Student: A lysine flanked by binder aspartates stands out at this site on the target, a helix-turn-helix transcriptional regulator from Lactobacillus. The binder is a nanobody.

The target sequence is: MNNTIWWKNVEKIMHKRNITVYRLSKLSGVKETTLRWYKQGTEPTLSNACKIADALGVSLDDLRGGNEDGNSCRQSRASRSCGSDYD

The starting binder is: QVQLVESGGGLVQPGGSLRLSCAASGFTFRDYDMNWVRQPPGKGLEWVSDITSSRNITTYVDSVEGRFTIIRDNDKKMVYLQMTSLKTEDTAVYYCAKDARDGDERPYDHEGQGTQVTVSS

The predicted pose of the binder on its target:
């Protein structure tokens, strides 16, 4: 998964809602240092991506969103396993 | 002591361009992500853009994406915001801000007076 697009969408939500990395860490259970690695371009694990999406009240697909390339989403089907309402 | 000094603002017509500058001192500049935030008249602060300390990854608020470019120069301890295709809704005081440290409830620190950008026909 291309983390630069994914984290950019996370960051936009954080700024819109005034959520700090500290607050996201508390809400998601993902360590602050791990979140800062994602900001610096490290690819997230599927588990942590799901925790972050859940903490923000969005789906994982919402965080991938903004791209018009549906093929990338289909090829990344492993991430569907964390969204129970997709199956 | 952290110092951030913004400059380069001014009055421009819609469709115009400006380049804002931010001179940073008092901290290890290359270790911190840097941000631009703005305060439109009578409103609170809005985040505009950031650039990461490593890999120079840039992110923008949707309303400016494609029009604004954030740039950093670690050797000169400078952050820039290249603004093009300016719109009246871009009118604001612009501040640069260092990213907050771990555990800080604020998303970023801004210390400067800002620089006024006014877009008016």
């Amino acid at each position: 998964m291309n983390n630069t697009i994914w984290w950019k969408n996370v960051e936009k939500i954080m700024h819109k809602r005034n959520i700090t990395v500290y607050r996201l860490s508390k809400l998601s259970g993902v360590k602050e240092t791990t979140l800062r690695w994602y900001k610096q371009g490290t690819e997230p694990t599927l588990s942590n991506a799901c925790k972050i999406a859940d903490a923000l009240g969005v789906s994982l697909d919402d965080l991938r969103g903004g791209n018009e390339d549906g093929n990338s989403c289909r090829q990344s089907r492993a991430s569907r396993s964390c969204g129970s309402d997709y199956d | 002591q952290v110092q951030l000094v913004e400059s380069g603002g001014g009055l421009v017509q819609p469709g115009g361009s400006l380049r804002l500058s931010c001179a940073a001192s008092g901290f290890t500049f290359r270790d911190y992500d840097m941000n631009w935030v703005r305060q439109p008249p009578g409103k609170g602060l809005e985040w505009v853009s950031d650039i990461t300390s490593s890999r120079n990854i840039t992110t923008y608020v949707d309303s400016v994406e494609g029009r604004f470019t954030i740039i950093r120069d670690n050797d000169k301890k400078m952050v820039y915001l290249q603004m093009t295709s300016l719109k009246t809704e871009d009118t604001a005081v612009y501040y640069c801000a260092k990213d907050a440290r771990d555990g800080d409830e604020r998303p970023y620190d801004h210390e400067g007076q800002g620089t006024q950008v006014t877009v008016s026909s």

How should I read the comparisons?

Tutor: All the structures and outcomes here are computed predictions, not laboratory measurements. Numbering is sequential along each chain, with no antibody scheme, which makes your lysine target K39. Every change is made in the binder and judged against the baseline, the best design so far.

Student: Take T59L. Binder T59 rests against target K8. Is the leucine version a better binder than the start?

Tutor: No, it is predicted to be poorer. It has no reliable pose, so its contacts can't explain why. Leucine may fit less well than the smaller, polar threonine beside that lysine.

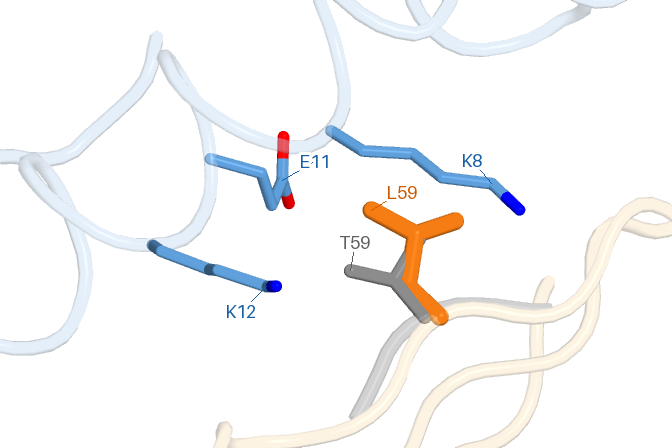
T59L is shown with target K8, E11 and K12, with the old side chain gray, the new one orange and target residues blue. Here and below, any dashes link polar atoms that lie close in one sampled model; the discussion ignores those that don't recur across predictions.

Student: Binder D104 only grazes target T20 and Y22. With D104F as the sole difference, would binding stay the same?

Tutor: Yes, predicted binding is about the same. F104 lies against target Y22, and binder T59 picks up target K12, but the added contact brings no clear benefit.

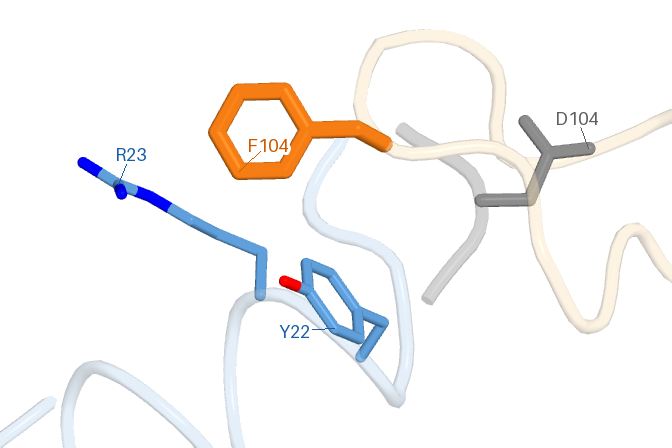
D104F is shown with target Y22 and R23, with the old binder laid onto the new pose.

Student: Binder D50 forms a salt bridge with target K39 but sits near target E11, another negative charge. Is D50Y deleterious?

Tutor: Yes, it is predicted to be, and the binder can't be placed with confidence. Tyrosine removes the like charge, but its ring may be too bulky here.

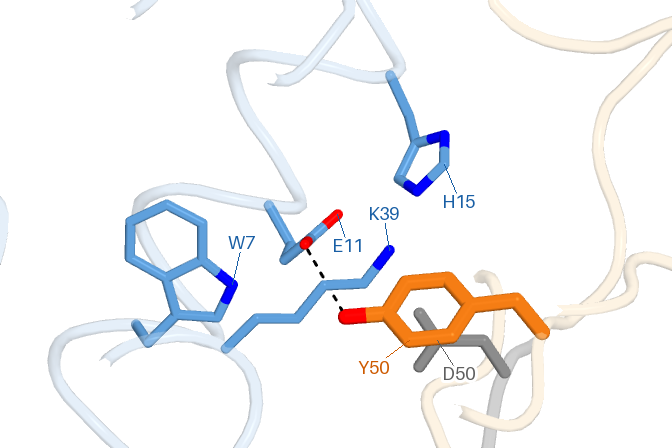
D50Y is shown with target W7, E11, H15 and K39.

Student: Binder T58 hydrogen-bonds to target K8 through its backbone. Does T58Q make a better binder?

Tutor: No, the two are predicted to be on par. Q58 keeps the bond, which probably explains the tie, since glutamine offers the same backbone atoms.

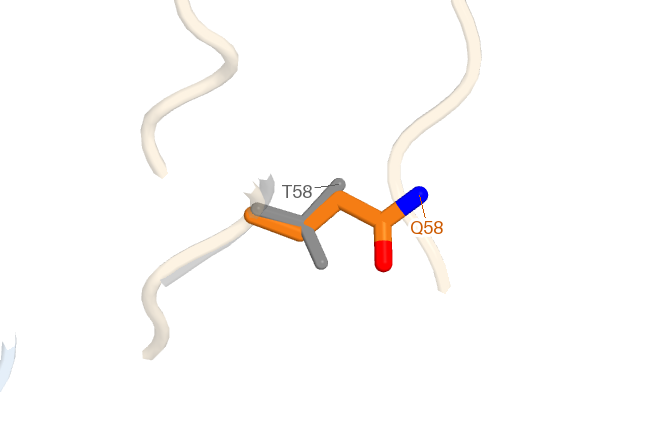
T58Q is shown with no target residue close enough to be drawn.

Student: Back to binder D50, near target E11 and K39. Would binding be unchanged with D50I?

Tutor: No, it is predicted to increase, and this design becomes the baseline. I50 packs against target E11, while binder T59 gains target K12 and binder T52 loses target K39. Replacing the repulsion with a moderately sized nonpolar group seems to be worth more than the lost salt bridge.

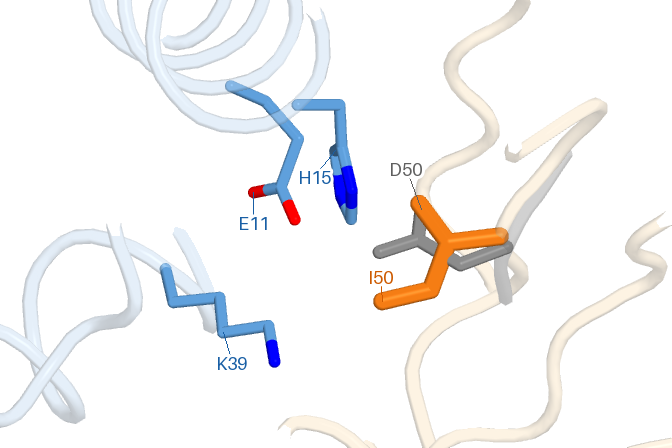
D50I is shown with target E11, H15 and K39.

Student: Binder S54 touches target Q40 and hydrogen-bonds to it through its own backbone. Does S54K harm binding?

Tutor: No, it is neutral in the prediction. K54 keeps both interactions, so they apparently don't require serine. Elsewhere, binder D102 meets target E32 and binder P107 meets target T20, while binder I57 loses target T4.

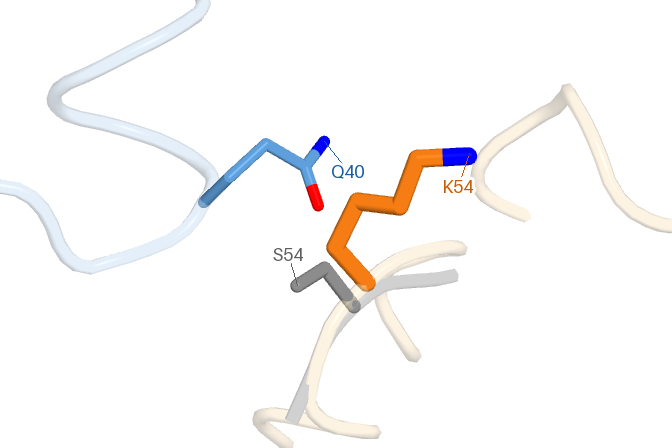
S54K is shown with target Q40.

Student: What about D104L, where the aspartate just brushes target T20 and Y22? Does it bind better than the baseline?

Tutor: No, they are modelled as about equal. L104 settles against target Y22, and binder P107 against target H15. As with phenylalanine, covering that tyrosine from here seems to earn little.

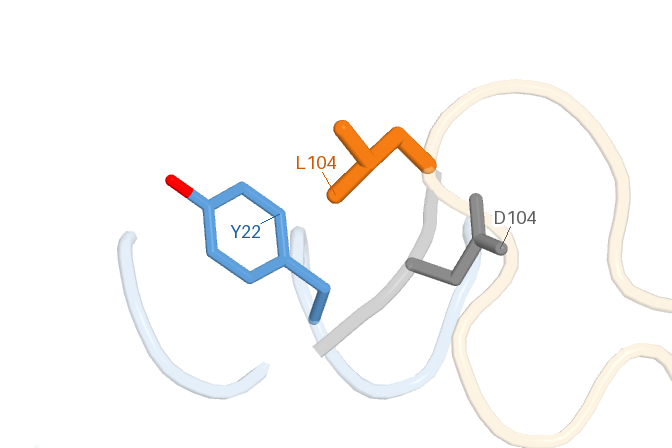
D104L is shown with target Y22.

Student: Binder I57 lies against target T4 and Q40. If I57P were the only difference, would binding hold steady?

Tutor: No, it is predicted to fall sharply, and no dependable pose emerges. Proline restricts the backbone and lacks an amide hydrogen, so it may distort this stretch as well as give up isoleucine's packing.

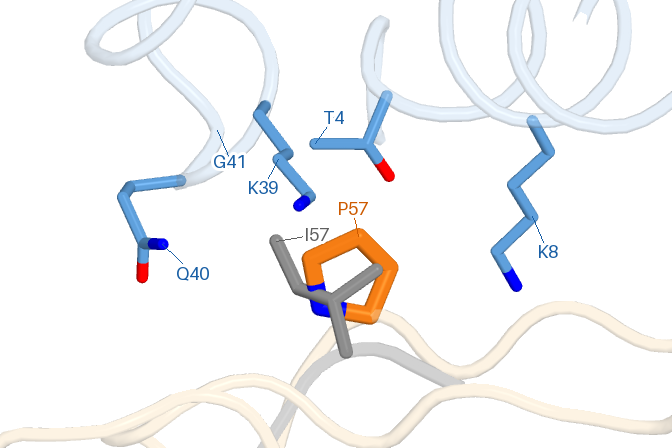
I57P is shown laid onto the earlier design's pose, with target T4, K8, K39, Q40 and G41.

Student: Binder R101 hardly reaches target R36. Is reversing its charge with R101D detrimental?

Tutor: No, the computed effect is neutral. D101 also stays at the fringe of target R36, perhaps too peripheral for its charge to matter. Binder P107 gains target T20 and binder Y108 hydrogen-bonds to target H15, while binder T52 loses target Q40.

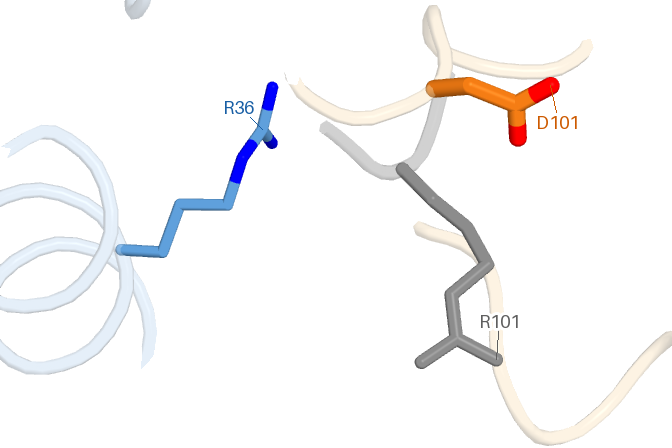
R101D is shown with target R36.

Student: Binder T58 has that backbone bond to target K8. Is the T58W version a better binder?

Tutor: No, it is predicted to be far poorer, with no trustworthy placement on the target. Since glutamine is tolerated, the rigid bulk of tryptophan is a plausible cause, though no contacts confirm it.

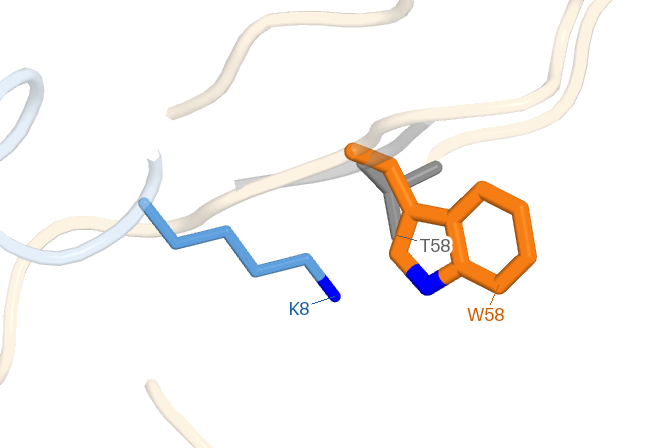
T58W is shown laid onto the earlier design's pose, with target K8.

Student: Binder D102 makes a salt bridge with target R36. Would D102K leave binding as it is?

Tutor: Yes, it is expected to stay about level. The bridge goes, but K102 rests against target E32 and binder P107 against target T20. Trading a basic neighbour for an acidic one may roughly balance out.

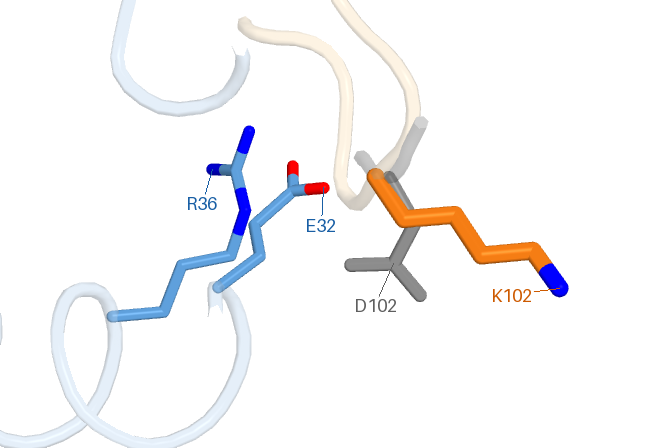
D102K is shown with target E32 and R36.

Student: Binder E105 leans on target Y22. Is E105S damaging?

Tutor: No, it is predicted to be neutral. S105 leaves the tyrosine and only skims target T20, and binder T52 loses target Q40. The glutamate's packing appears dispensable.

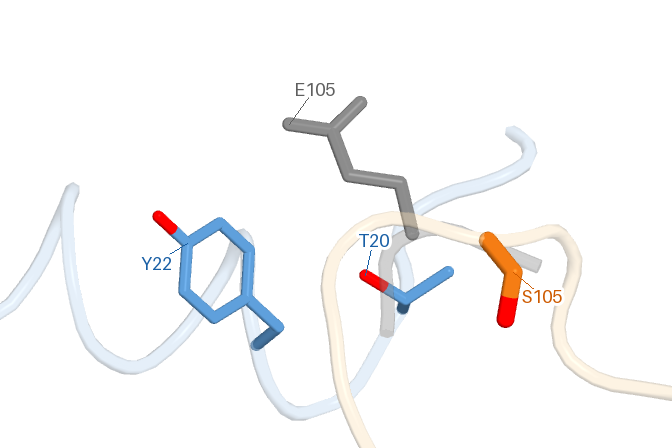
E105S is shown with target T20 and Y22.

Student: Binder I50 sits against target E11. Does I50L improve on the baseline?

Tutor: No, predicted binding is comparable, so isoleucine stays. L50 touches both E11 and K39 on the target, and binder P107 gains target T20. Either aliphatic shape seems to suit this space.

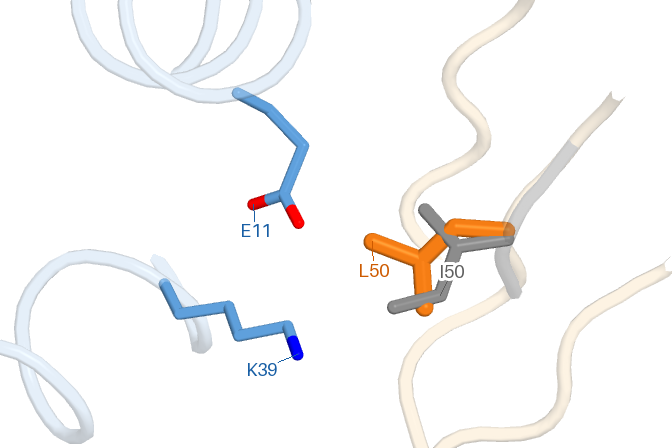
I50L is shown with target E11 and K39.

Student: And with I50R, at that same contact with target E11, would binding remain the same?

Tutor: No, a large drop is predicted, and the pose becomes uncertain. Arginine could in principle pair with the glutamate, but it is long and would bring positive charge near target K39. With opposite charges so close together, a compact neutral residue is probably the better compromise.

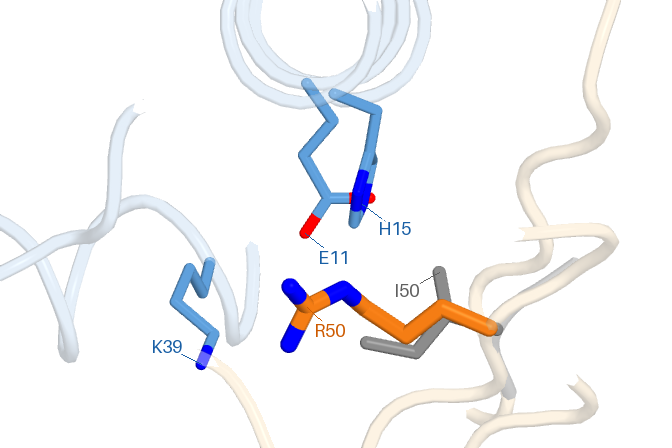
I50R is shown with target E11, H15 and K39.

Student: Binder D104 still makes only glancing contact with target T20 and Y22. Is D104S deleterious?

Tutor: No, it is predicted to be advantageous, and it joins D50I in the baseline. S104 is just as marginal to those residues. Binder P107 gains target T20, but that also happens in neutral designs, so the contacts don't explain the gain. A small, uncharged polar residue may suit the loop in a way that leucine and phenylalanine don't.

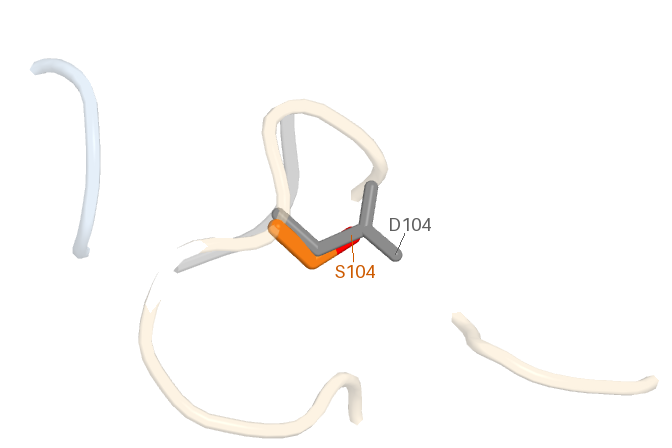
D104S is shown with no target residue near enough to be drawn.

Student: Next is I57N, where the isoleucine contacts target T4 and Q40. Is that a better binder?

Tutor: No, it is modelled as a poorer one. N57 hydrogen-bonds to the backbone of target Q40 but gives up the packing. Binder W47 gains target E11, while binder D99 loses its salt bridge to target R36. Together with the proline result, this suggests that isoleucine's nonpolar fit is hard to replace.

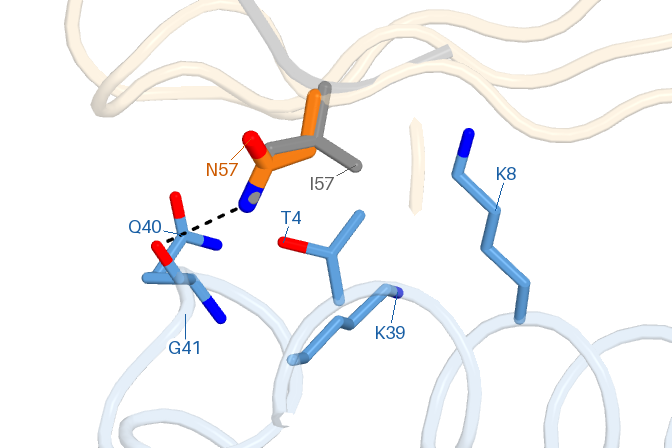
I57N is shown with target T4, K8, K39, Q40 and G41.

Student: Binder D99 forms salt bridges with target R36 and K39. Would binding be the same with D99P?

Tutor: No, it is predicted to decrease. P99 makes no lasting contact with the target, and binder A100 loses its backbone hydrogen bond to target R36, although binder D102 now packs against that arginine. Both the missing charge and an altered loop shape could contribute.

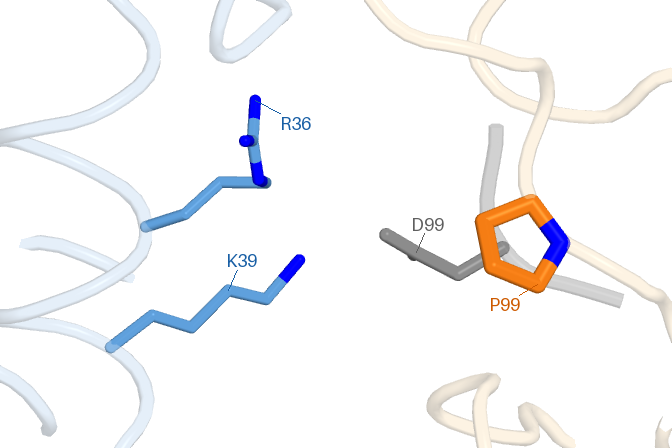
D99P is shown with target R36 and K39.

Student: In this baseline, binder D102 pairs with target R36 and presses against the like-charged target E32. Does D102E hurt binding?

Tutor: No, it is predicted to help, and it is carried forward. E102 packs against target E32, T33 and R36, and hydrogen-bonds to both the backbone and side chain of T33. The salt bridge is gone and the like charge is still close, so the benefit probably comes from the reach of the extra methylene group.

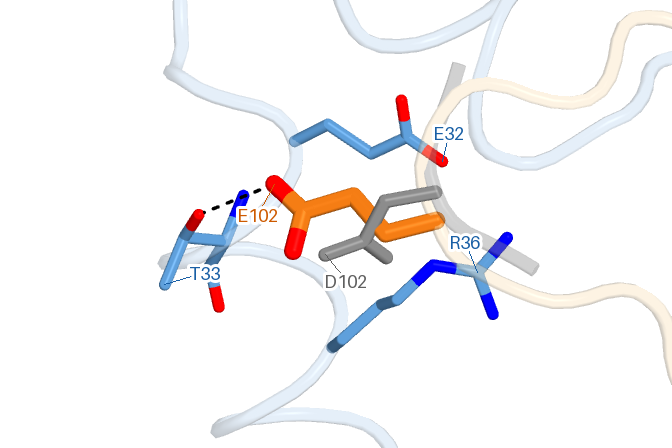
D102E is shown with target E32, T33 and R36.

Student: Which design ranks highest overall?

Tutor: D50I+D104S+D102E, which is predicted to bind far better than the start and has a confidently modelled interface.

Its sequence is: QVQLVESGGGLVQPGGSLRLSCAASGFTFRDYDMNWVRQPPGKGLEWVSIITSSRNITTYVDSVEGRFTIIRDNDKKMVYLQMTSLKTEDTAVYYCAKDAREGSERPYDHEGQGTQVTVSS

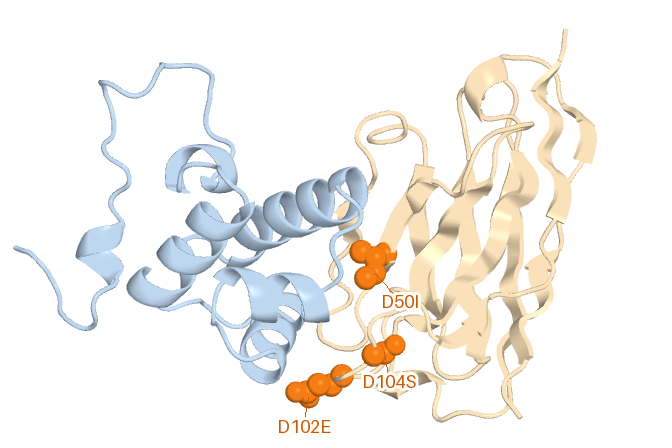
The whole final complex is shown with the target pale blue, the binder pale orange and the side chains of D50I+D104S+D102E as orange spheres.

Student: So what does this target want from a binder?

Tutor: The predictions favor acidic side chains facing its basic ones. Binder D99 pairs with target R36 and K39, binder D33 with target K39, and binder D62 and E65 with target K12. Binder W47 meets target H15, and binder D33, S53 and the backbone of S54 hydrogen-bond to target Q40. Of those positions, only 54 and 99 are varied, so the importance of the others is inferred from the modelled structure.

They also favor a medium aliphatic residue, isoleucine or leucine, at binder position 50, where target E11 and K39 lie close together. Isoleucine is preferred at 57 against target Q40, and threonine at 59 against target K8, E11 and K12. In the long binding loop, glutamate at 102 reaches target T33, and serine does best of the residues tried at 104. Binder positions 54, 101 and 105 tolerate the changes tried.

The predictions argue against proline at 57 or 99, asparagine at 57, tryptophan at 58, leucine at 59, and aspartate, arginine or tyrosine at 50. Nor do they reward extra contact for its own sake: hydrophobic residues at 104 reach target Y22 and leave predicted binding about where it was.